Reading an antibody interface, one variant at a time

The surface covered by this antibody Fv combines a helical face, rich in aromatic and aliphatic side chains, with a lysine-rich strand and neighbouring loops. It belongs to a target known as Conserved domain protein, from Enterobacterales, and the sequence shown may be a single domain of it. All structures and binding outcomes here are computed predictions, not measurements.

Target sequence: MKLIYCKFFKKKMPQLESQPFPGKLGKRIFYEISKEAWNFWIVQQTILINEKNIDVSSKENREFLMKKMEDFFFLK

Starting design: VH: EVQLVQSGAEVKKPGSSVKVSCKASGYLFTAAVMHWVRQAPGQGLEWIGEIIPLSGFTNYNQKFKDRATLTVDKSTSTAYMELSSLRSEDTAVYYCARLYVTLDNHFGLDIWGQGTLVTVSS VL: DIQMTQSPSSVSASVGDRVTITCKASQGIDKWVAWYQQKPGKSPKLLIYAGNKLQSGVPSRFSDSGSGTDFTLTISSLQPEDFATYFCQQVVGNSWTFGGGTKVEIK

Folding the sequences together gives this model.
């Protein structure tokens, strides 16, 4: 199990097993965000989808969720 | 109403173990991290460790890692702290406290249990 | 572990006074400090977290300033309900260590 410095929890924690999606943001998350922080984002995403009745088949909504994810992990 | 309700006070002999429970209500148990903190009489706060109920991941203060065990039961929304090989200096009030992980990046223990007094005497 | 040195250990003040409490971290912790209030026989109560964000229900007379290693909790005008012990906590390292506490007493 590989440890990385998780920017969300600010300590060394287990890395994700693979890059979660393609592109620069997915690569950044793989190297900078722990498995535990990723799991909390999945919980928060589910809550957000349910509270706002977000239709994830919509490209606009997927982009909204992507921005919220980036803010969750990296916005100070 | 968000609450953490802890088990009652315990009197223990040196060398024994204690297991304190902390039942959560009013929030999504798996959306949080549960922390444990103790306070010896007349003293400050000492961080023991944390557990992530979603995955079971634990992290301990090095001082306690050989004697403390944190667990959860997701079906009852209950966290447990067990401390073994008790000594008189383990006499303290033991608290559970939650870190609720939200989109606002809160990093503070916003809800605390009422505390459980554990007295270790011979 | 990151040590938090809190001062003073106690302060006597009158209602209406401005009270300041300081914490120094043994290494940089950016803005990642939390402050708690504890009254005798009660559990700690979160006041401030993450760079001067007030917890819901906490009066605006409470504020935090600082970053890096030096942090200050300020009560701008002390009220009767503010007599308590105050703790800082760093929330960065492996262990989330607390300062030693500051007891605020009425003069």
């Amino acid at each position: 199990m590989k440890l990385i410095y998780c920017k969300f929890f600010k300590k060394k924690m287990p890395q994700l097993e693979s890059q979660p999606f393609p592109g620069k943001l997915g690569k950044r998350i793989f190297y900078e965000i722990s498995k535990e922080a990723w799991n909390f984002w999945i919980v928060q995403q589910t809550i957000l989808i349910n509270e706002k009745n977000i239709d994830v088949s919509s490209k606009e909504n997927r982009e909204f969720l992507m921005k919220k994810m980036e803010d969750f992990f990296f916005l100070k | 109403e968000v609450q953490l309700v802890q088990s009652g006070a315990e009197v223990k002999k040196p060398g024994s173990s204690v297991k304190v429970s902390c039942k959560a209500s009013g929030y999504l148990f798996t959306a949080a991290v549960m922390h444990w903190v103790r306070q010896a009489p007349g003293q400050g706060l000492e961080w023991i460790g944390e557990i992530i109920p979603l995955s079971g991941f634990t992290n301990y203060n090095q001082k306690f890692k050989d004697r403390a065990t944190l667990t959860v039961d997701k079906s009852t929304s209950t966290a447990y702290m067990e401390l073994s090989s008790l000594r008189s200096e383990d006499t303290a009030v033991y608290y559970c406290a939650r870190l609720y992980v939200t989109l606002d990046n809160h990093f503070g223990l916003d809800i605390w249990g009422q505390g459980t007094l554990v007295t270790v005497s011979s | 572990d990151i040590q938090m040195t809190q001062s003073p250990s106690s302060v006597s003040a009158s209602v209406g006074d401005r009270v300041t409490i300081t914490c120094k971290a043994s290494q940089g912790i950016d803005k990642w400090v939390a402050w708690y209030q504890q009254k005798p026989g009660k559990s700690p109560k979160l006041l401030i977290y993450a760079g001067n964000k007030l917890q819901s229900g906490v009066p605006s007379r409470f504020s935090d300033s600082g970053s890096g290693t030096d942090f200050t909790l300020t009560i701008s005008s002390l009220q009767p309900e503010d007599f308590a012990t105050y703790f800082c906590q760093q929330v960065v390292g492996n262990s989330w260590t607390f300062g030693g506490g500051t007891k605020v007493e009425i003069k």

Numbering runs sequentially along each chain and follows no antibody scheme. Each design is made from and compared with the reference, the best design so far, which at first is the starting design.

Q: Is heavy-chain E50H/V101D with light-chain K31Y better than the reference, worse, or tied?

A: Far worse, by prediction. In the reference, heavy-chain E50 forms a salt bridge with target K11, and light-chain K31 rests against target K76. Heavy-chain V101, in CDR-H3, nestles among target F8, F40 and F72 while its backbone hydrogen-bonds to target Q44. The variant cannot be placed reliably on the target. Losing a charge pair and putting a carboxylate among aromatic rings are both plausible causes.

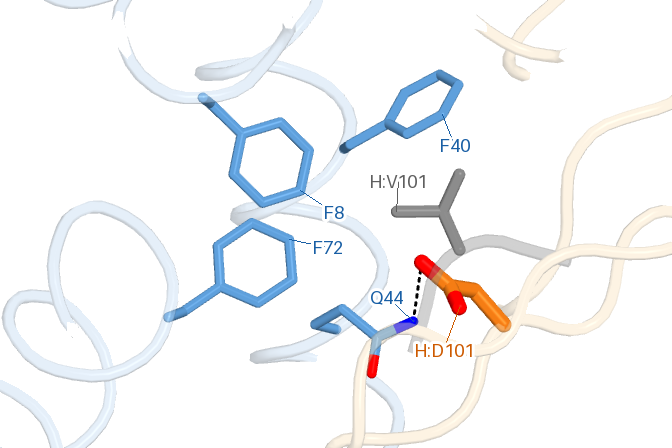
Heavy-chain V101D is shown near target F8, F40, Q44 and F72, with the old side chain gray, the new one orange and target residues blue. Here and below, any dashes link polar atoms that lie close in one sampled model; the description keeps to bonds found in a majority of the models.

Q: Which way does heavy-chain I52T/N105L shift affinity?

A: Downward; predicted affinity drops sharply. Heavy-chain I52, in CDR-H2, lies against target E36 and F40, whereas heavy-chain N105, in CDR-H3, only grazes target F8, F72 and L75. No dependable bound arrangement emerges. The smaller, more polar threonine may cover target F40 poorly, though the two replacements cannot be judged separately.

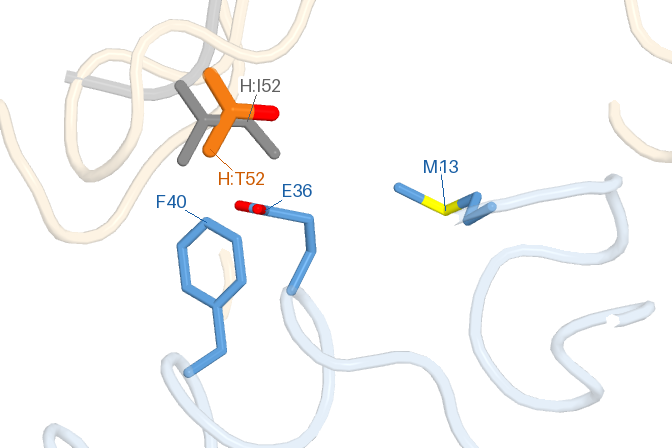
Heavy-chain I52T is shown with target M13, E36 and F40.

Q: Can heavy-chain I52L/V101W with light-chain D30E be regarded as beneficial?

A: No, it is predicted to be strongly detrimental, and its position on the target is uncertain. Leucine alters the branching next to target F40, and tryptophan may be too large for the aromatic pocket that valine occupies. Light-chain D30, in CDR-L1, pairs with target K76 in the reference; glutamate keeps that charge but lengthens its reach.

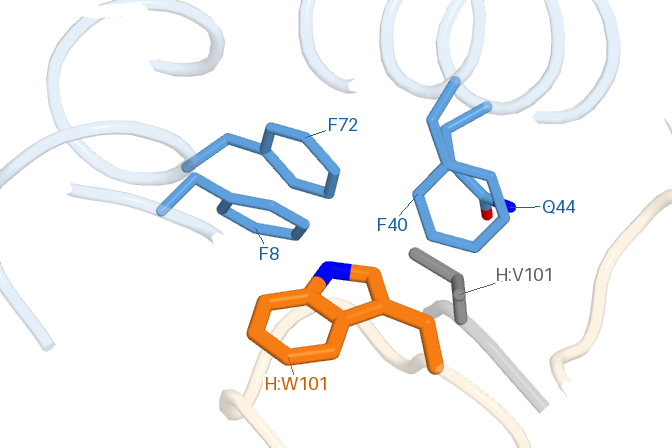
Heavy-chain V101W is shown with target F8, F40, Q44 and F72.

Q: How would you tag heavy-chain E50Q/I52D/S55K: better, worse or tie?

A: Worse, by a wide computed margin. All three replacements lie in CDR-H2, and with no trustworthy model of the complex, the explanation rests on the old contacts. Glutamine removes the charge that meets target K11, aspartate brings a like charge toward target E36, and lysine replaces the serine that hydrogen-bonds to that same glutamate.

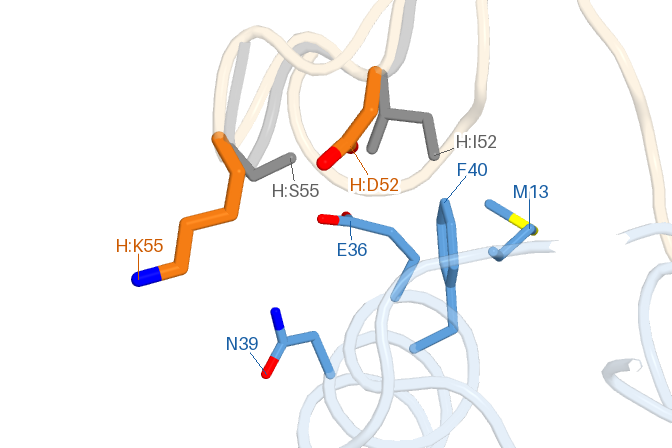
Heavy-chain I52D/S55K is laid onto the reference pose beside target M13, E36, N39 and F40.

Q: Does affinity rise, fall or hold with heavy-chain E50R/S55G/N105W?

A: It is expected to fall steeply, and the binding geometry is unresolved. Arginine would face target K11 with a repelling charge, and glycine has no hydroxyl to offer target E36. Tryptophan adds considerable bulk where asparagine made only glancing contact, but its share of the loss is unknown.

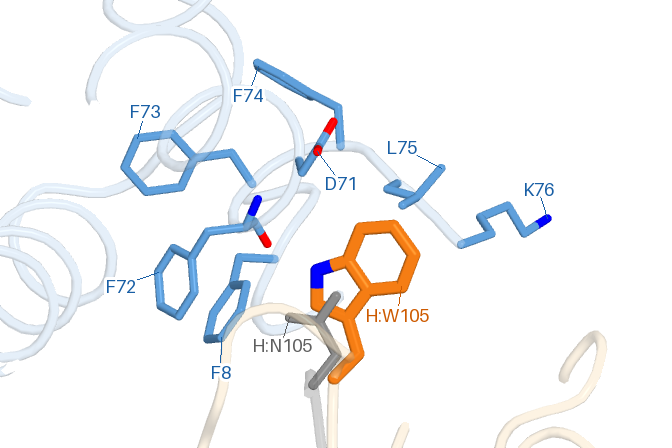
Heavy-chain N105W is laid onto the reference pose near target F8, F72, L75 and K76.

Q: Does heavy-chain A31Y with light-chain W96D help the antibody engage the target?

A: No, it is modelled as detrimental. The CDR-H1 alanine scarcely reaches target F40, V43 and Q44, while tyrosine presses against them and hydrogen-bonds to Q44. In CDR-L3, aspartate turns a faint contact with target K11 into a salt bridge. These added contacts do not explain the decline. Burying polar groups or removing a large tryptophan may carry costs of its own.

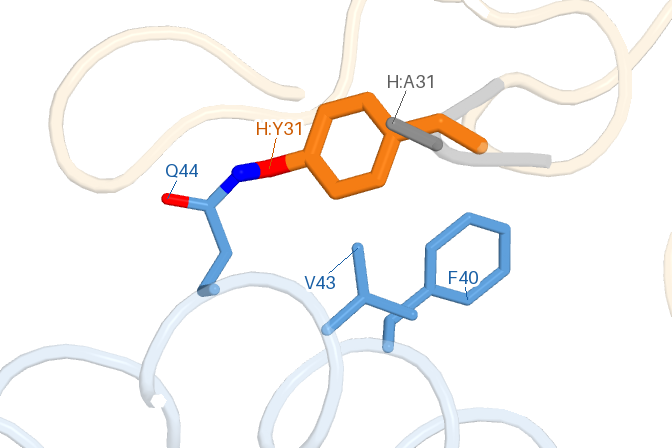
Heavy-chain A31Y is shown with target F40, V43 and Q44.

Q: Better, worse or tie for heavy-chain I52V/F57L/V101L?

A: Much worse in the prediction, with no reliable placement. Heavy-chain F57, in CDR-H2, spreads its ring across target M13, P14 and E36, while heavy-chain I52 and V101 both meet target F40. Every replacement remains hydrophobic, which suggests that shape matters here as well as greasiness.

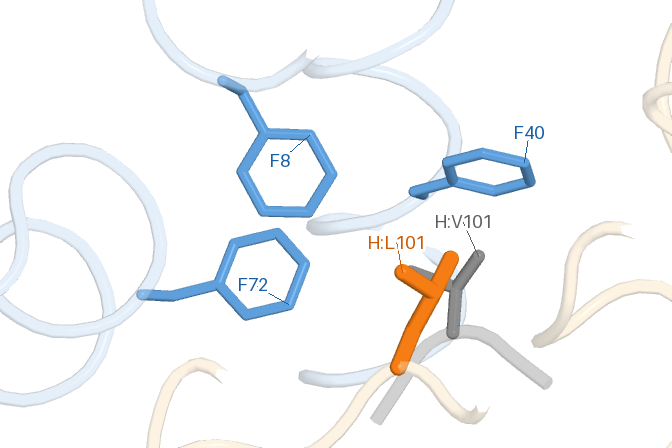
Heavy-chain V101L is shown with target F8, F40 and F72.

Q: In which direction does heavy-chain N105F with light-chain V33I move affinity?

A: Upward; predicted affinity rises, and this design becomes the reference. Phenylalanine settles against target F8, which asparagine only brushed. Light-chain position 33, in CDR-L1, has no lasting target contact before or after, and the salt bridge from light-chain D30 to target K76 is lost. Aromatic packing plausibly outweighs that loss, although neither replacement is tested alone.

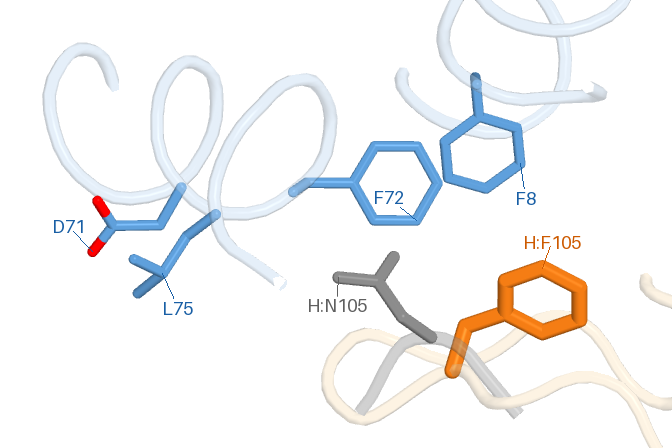
Heavy-chain N105F is shown with target F8, D71, F72 and L75.

Q: Is heavy-chain F57I/L103M beneficial for binding?

A: No, the computed effect is severely detrimental. In the reference, heavy-chain L103 in CDR-H3 fits against target W41, Q44 and L48 on the helical face. The variant yields no convincing complex. Methionine is more flexible than leucine, and isoleucine lacks the flat ring that covered target M13 and P14, so either could loosen the fit.

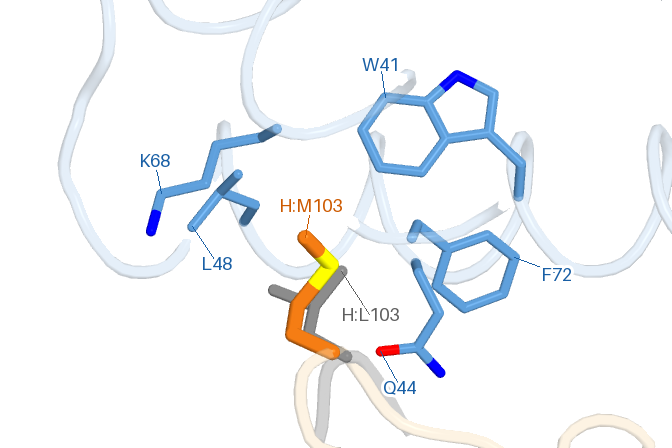
Heavy-chain L103M is shown with target W41, Q44, L48, K68 and F72.

Q: Which label suits heavy-chain A31L/F105L: better, worse or tie?

A: Worse, as modelled. Heavy-chain L31 makes firmer contact than alanine did, reaching target V43 and I47, and heavy-chain L105 still meets target F8. The contacts alone give no clear reason. An aromatic ring may partner target F8 better, or extra bulk at heavy-chain position 31 may be unwelcome, which would also fit the earlier tyrosine design.

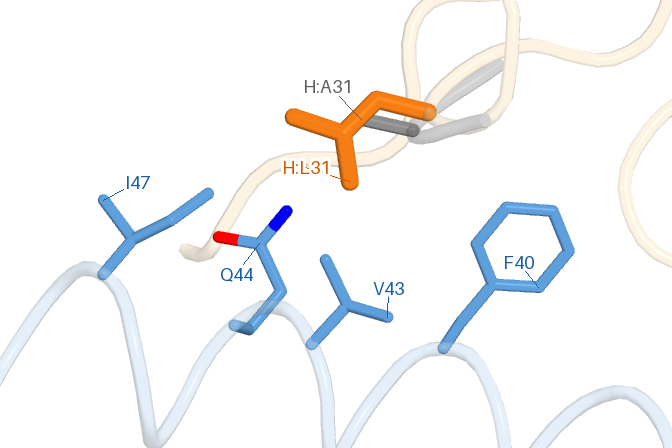
Heavy-chain A31L is shown with target F40, V43, Q44 and I47.

Q: Where does affinity go with heavy-chain L54G/V101L/F107P?

A: Far downward, according to the prediction. Glycine in CDR-H2 gives up leucine's contact with target N39, and proline in CDR-H3 gives up phenylalanine's contacts with target F9 and K10. Heavy-chain L101 keeps target F8, F40 and the backbone hydrogen bond to Q44, but trades F72 for F9. Lost packing probably contributes, and proline may also distort the loop.

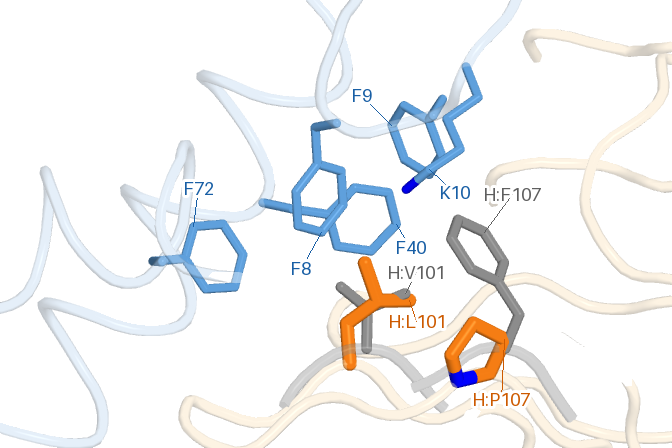
Heavy-chain V101L/F107P is shown with target F8, F9, K10, F40 and F72.

Q: Can heavy-chain T30I with light-chain N52G be counted as beneficial?

A: Yes, it is predicted to be beneficial, and both replacements enter the reference. Isoleucine in CDR-H1 skims target F40 and V43 just as threonine did, and light-chain position 52, in CDR-L2, makes no persistent target contact in either form. The contacts leave the gain unexplained; an effect on loop conformation is one possibility.

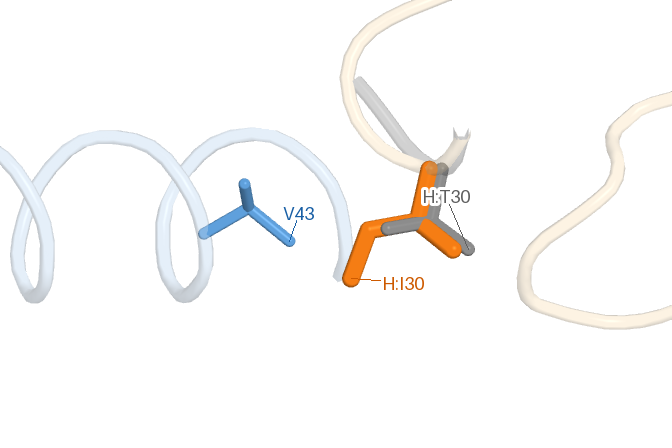
Heavy-chain T30I is shown with target V43.

Q: Does heavy-chain A32I/I52H come out better, worse or tied?

A: It is computed to be far worse, without a well-defined bound position. Heavy-chain A32, in CDR-H1, lightly touches target F40, and heavy-chain I52 leans on the same residue. A bulkier side chain at the first site and a polar ring at the second may spoil the fit around it.

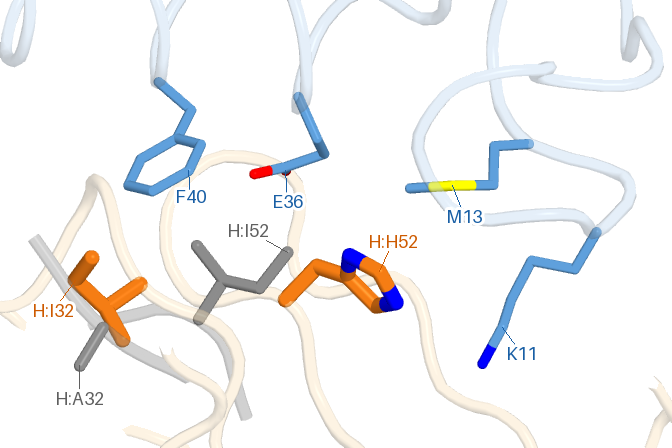
Heavy-chain A32I/I52H is shown with target K11, M13, E36 and F40.

Q: Which way does heavy-chain F107Q with light-chain W32Q/I33V push affinity?

A: Upward; modelled affinity rises, and this design is the new reference. Heavy-chain Q107 exchanges packing against target F9 and K10 for a hydrogen bond to the F9 backbone. In CDR-L1, light-chain Q32 lies along target K10 as tryptophan did, while position 33 returns to valine, still without steady contact. Elsewhere, heavy-chain V101 and F105 gain contact with target F9, and light-chain G93 forms a backbone-to-backbone hydrogen bond with target K10. Slimmer polar side chains may let this stretch of the target sit closer, but the credit belongs to the set.

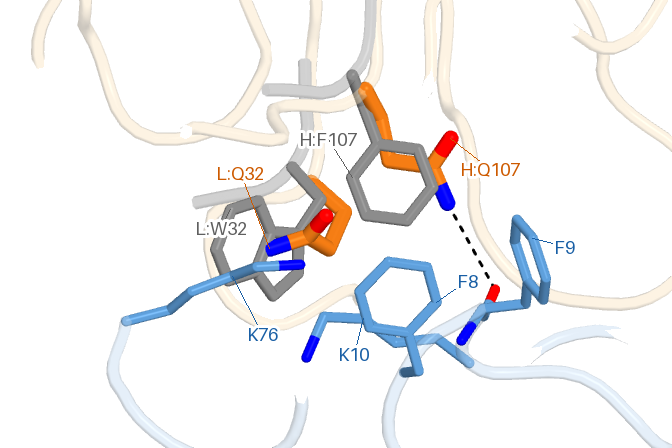
Heavy-chain F107Q and light-chain W32Q are shown with target F8, F9, K10 and K76.

Q: Does target engagement benefit from heavy-chain N59I/L103G?

A: No, the predicted effect is detrimental. Isoleucine in CDR-H2 firms up a marginal contact with target K11. Glycine, however, abandons leucine's packing against target W41, Q44 and L48, leaving only faint contact with Q44 and F72. The hydrogen bond from light-chain G93 to target K10 also disappears. These losses probably outweigh the new contact.

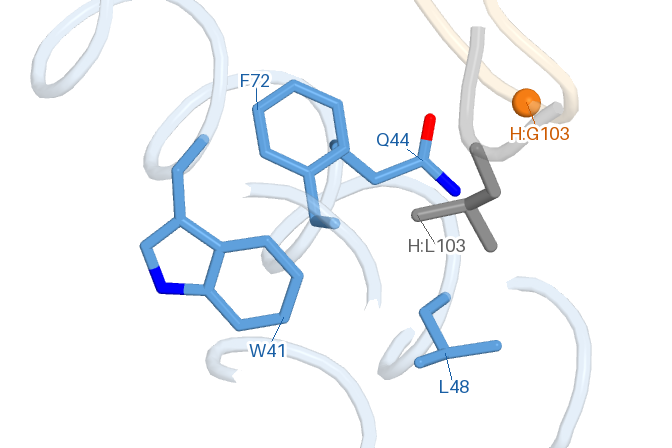
Heavy-chain L103G is shown with target W41, Q44, L48 and F72.

The best design overall carries heavy-chain T30I/N105F/F107Q and light-chain W32Q/N52G. It is predicted to bind far better than the starting design, and its interface is modelled with confidence.

Final design: VH: EVQLVQSGAEVKKPGSSVKVSCKASGYLFIAAVMHWVRQAPGQGLEWIGEIIPLSGFTNYNQKFKDRATLTVDKSTSTAYMELSSLRSEDTAVYYCARLYVTLDFHQGLDIWGQGTLVTVSS VL: DIQMTQSPSSVSASVGDRVTITCKASQGIDKQVAWYQQKPGKSPKLLIYAGGKLQSGVPSRFSDSGSGTDFTLTISSLQPEDFATYFCQQVVGNSWTFGGGTKVEIK

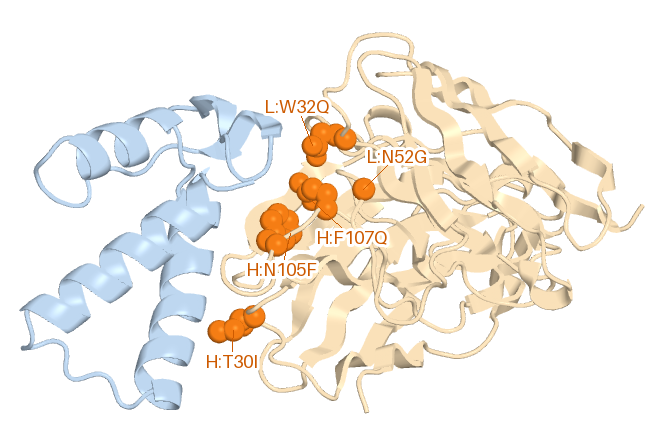
The final complex is shown with the target pale blue, the binder pale orange and the side chains that differ from the start as orange spheres.

Against this target, the predictions favor a closely fitted hydrophobic centre. Heavy-chain V33 and I52 cover target F40, heavy-chain V101 sits among target F8, F9, F40 and F72, and heavy-chain L103 meets target W41 and L48. Aromatic rings suit the flanks, with heavy-chain F57 over target M13 and P14, and heavy-chain F105 against target F8, F9 and K76.

Around that centre they favor matched polar partners: an acid at heavy-chain 50 for target K11, a small hydrogen-bond donor at heavy-chain 55 for target E36, and glutamines at heavy-chain 107 and light-chain 32 beside target F9 and K10. Light-chain G93 and N94 add hydrogen bonds to the target backbone at K10 and K12.

Because the replacements come in groups, the cautions describe patterns and not isolated effects. The predictions disfavor designs that remove the acid at heavy-chain 50, enlarge heavy-chain 31 or 32, put proline at heavy-chain 107, or reshape heavy-chain 52, 57, 101 or 103, even with another hydrophobic side chain.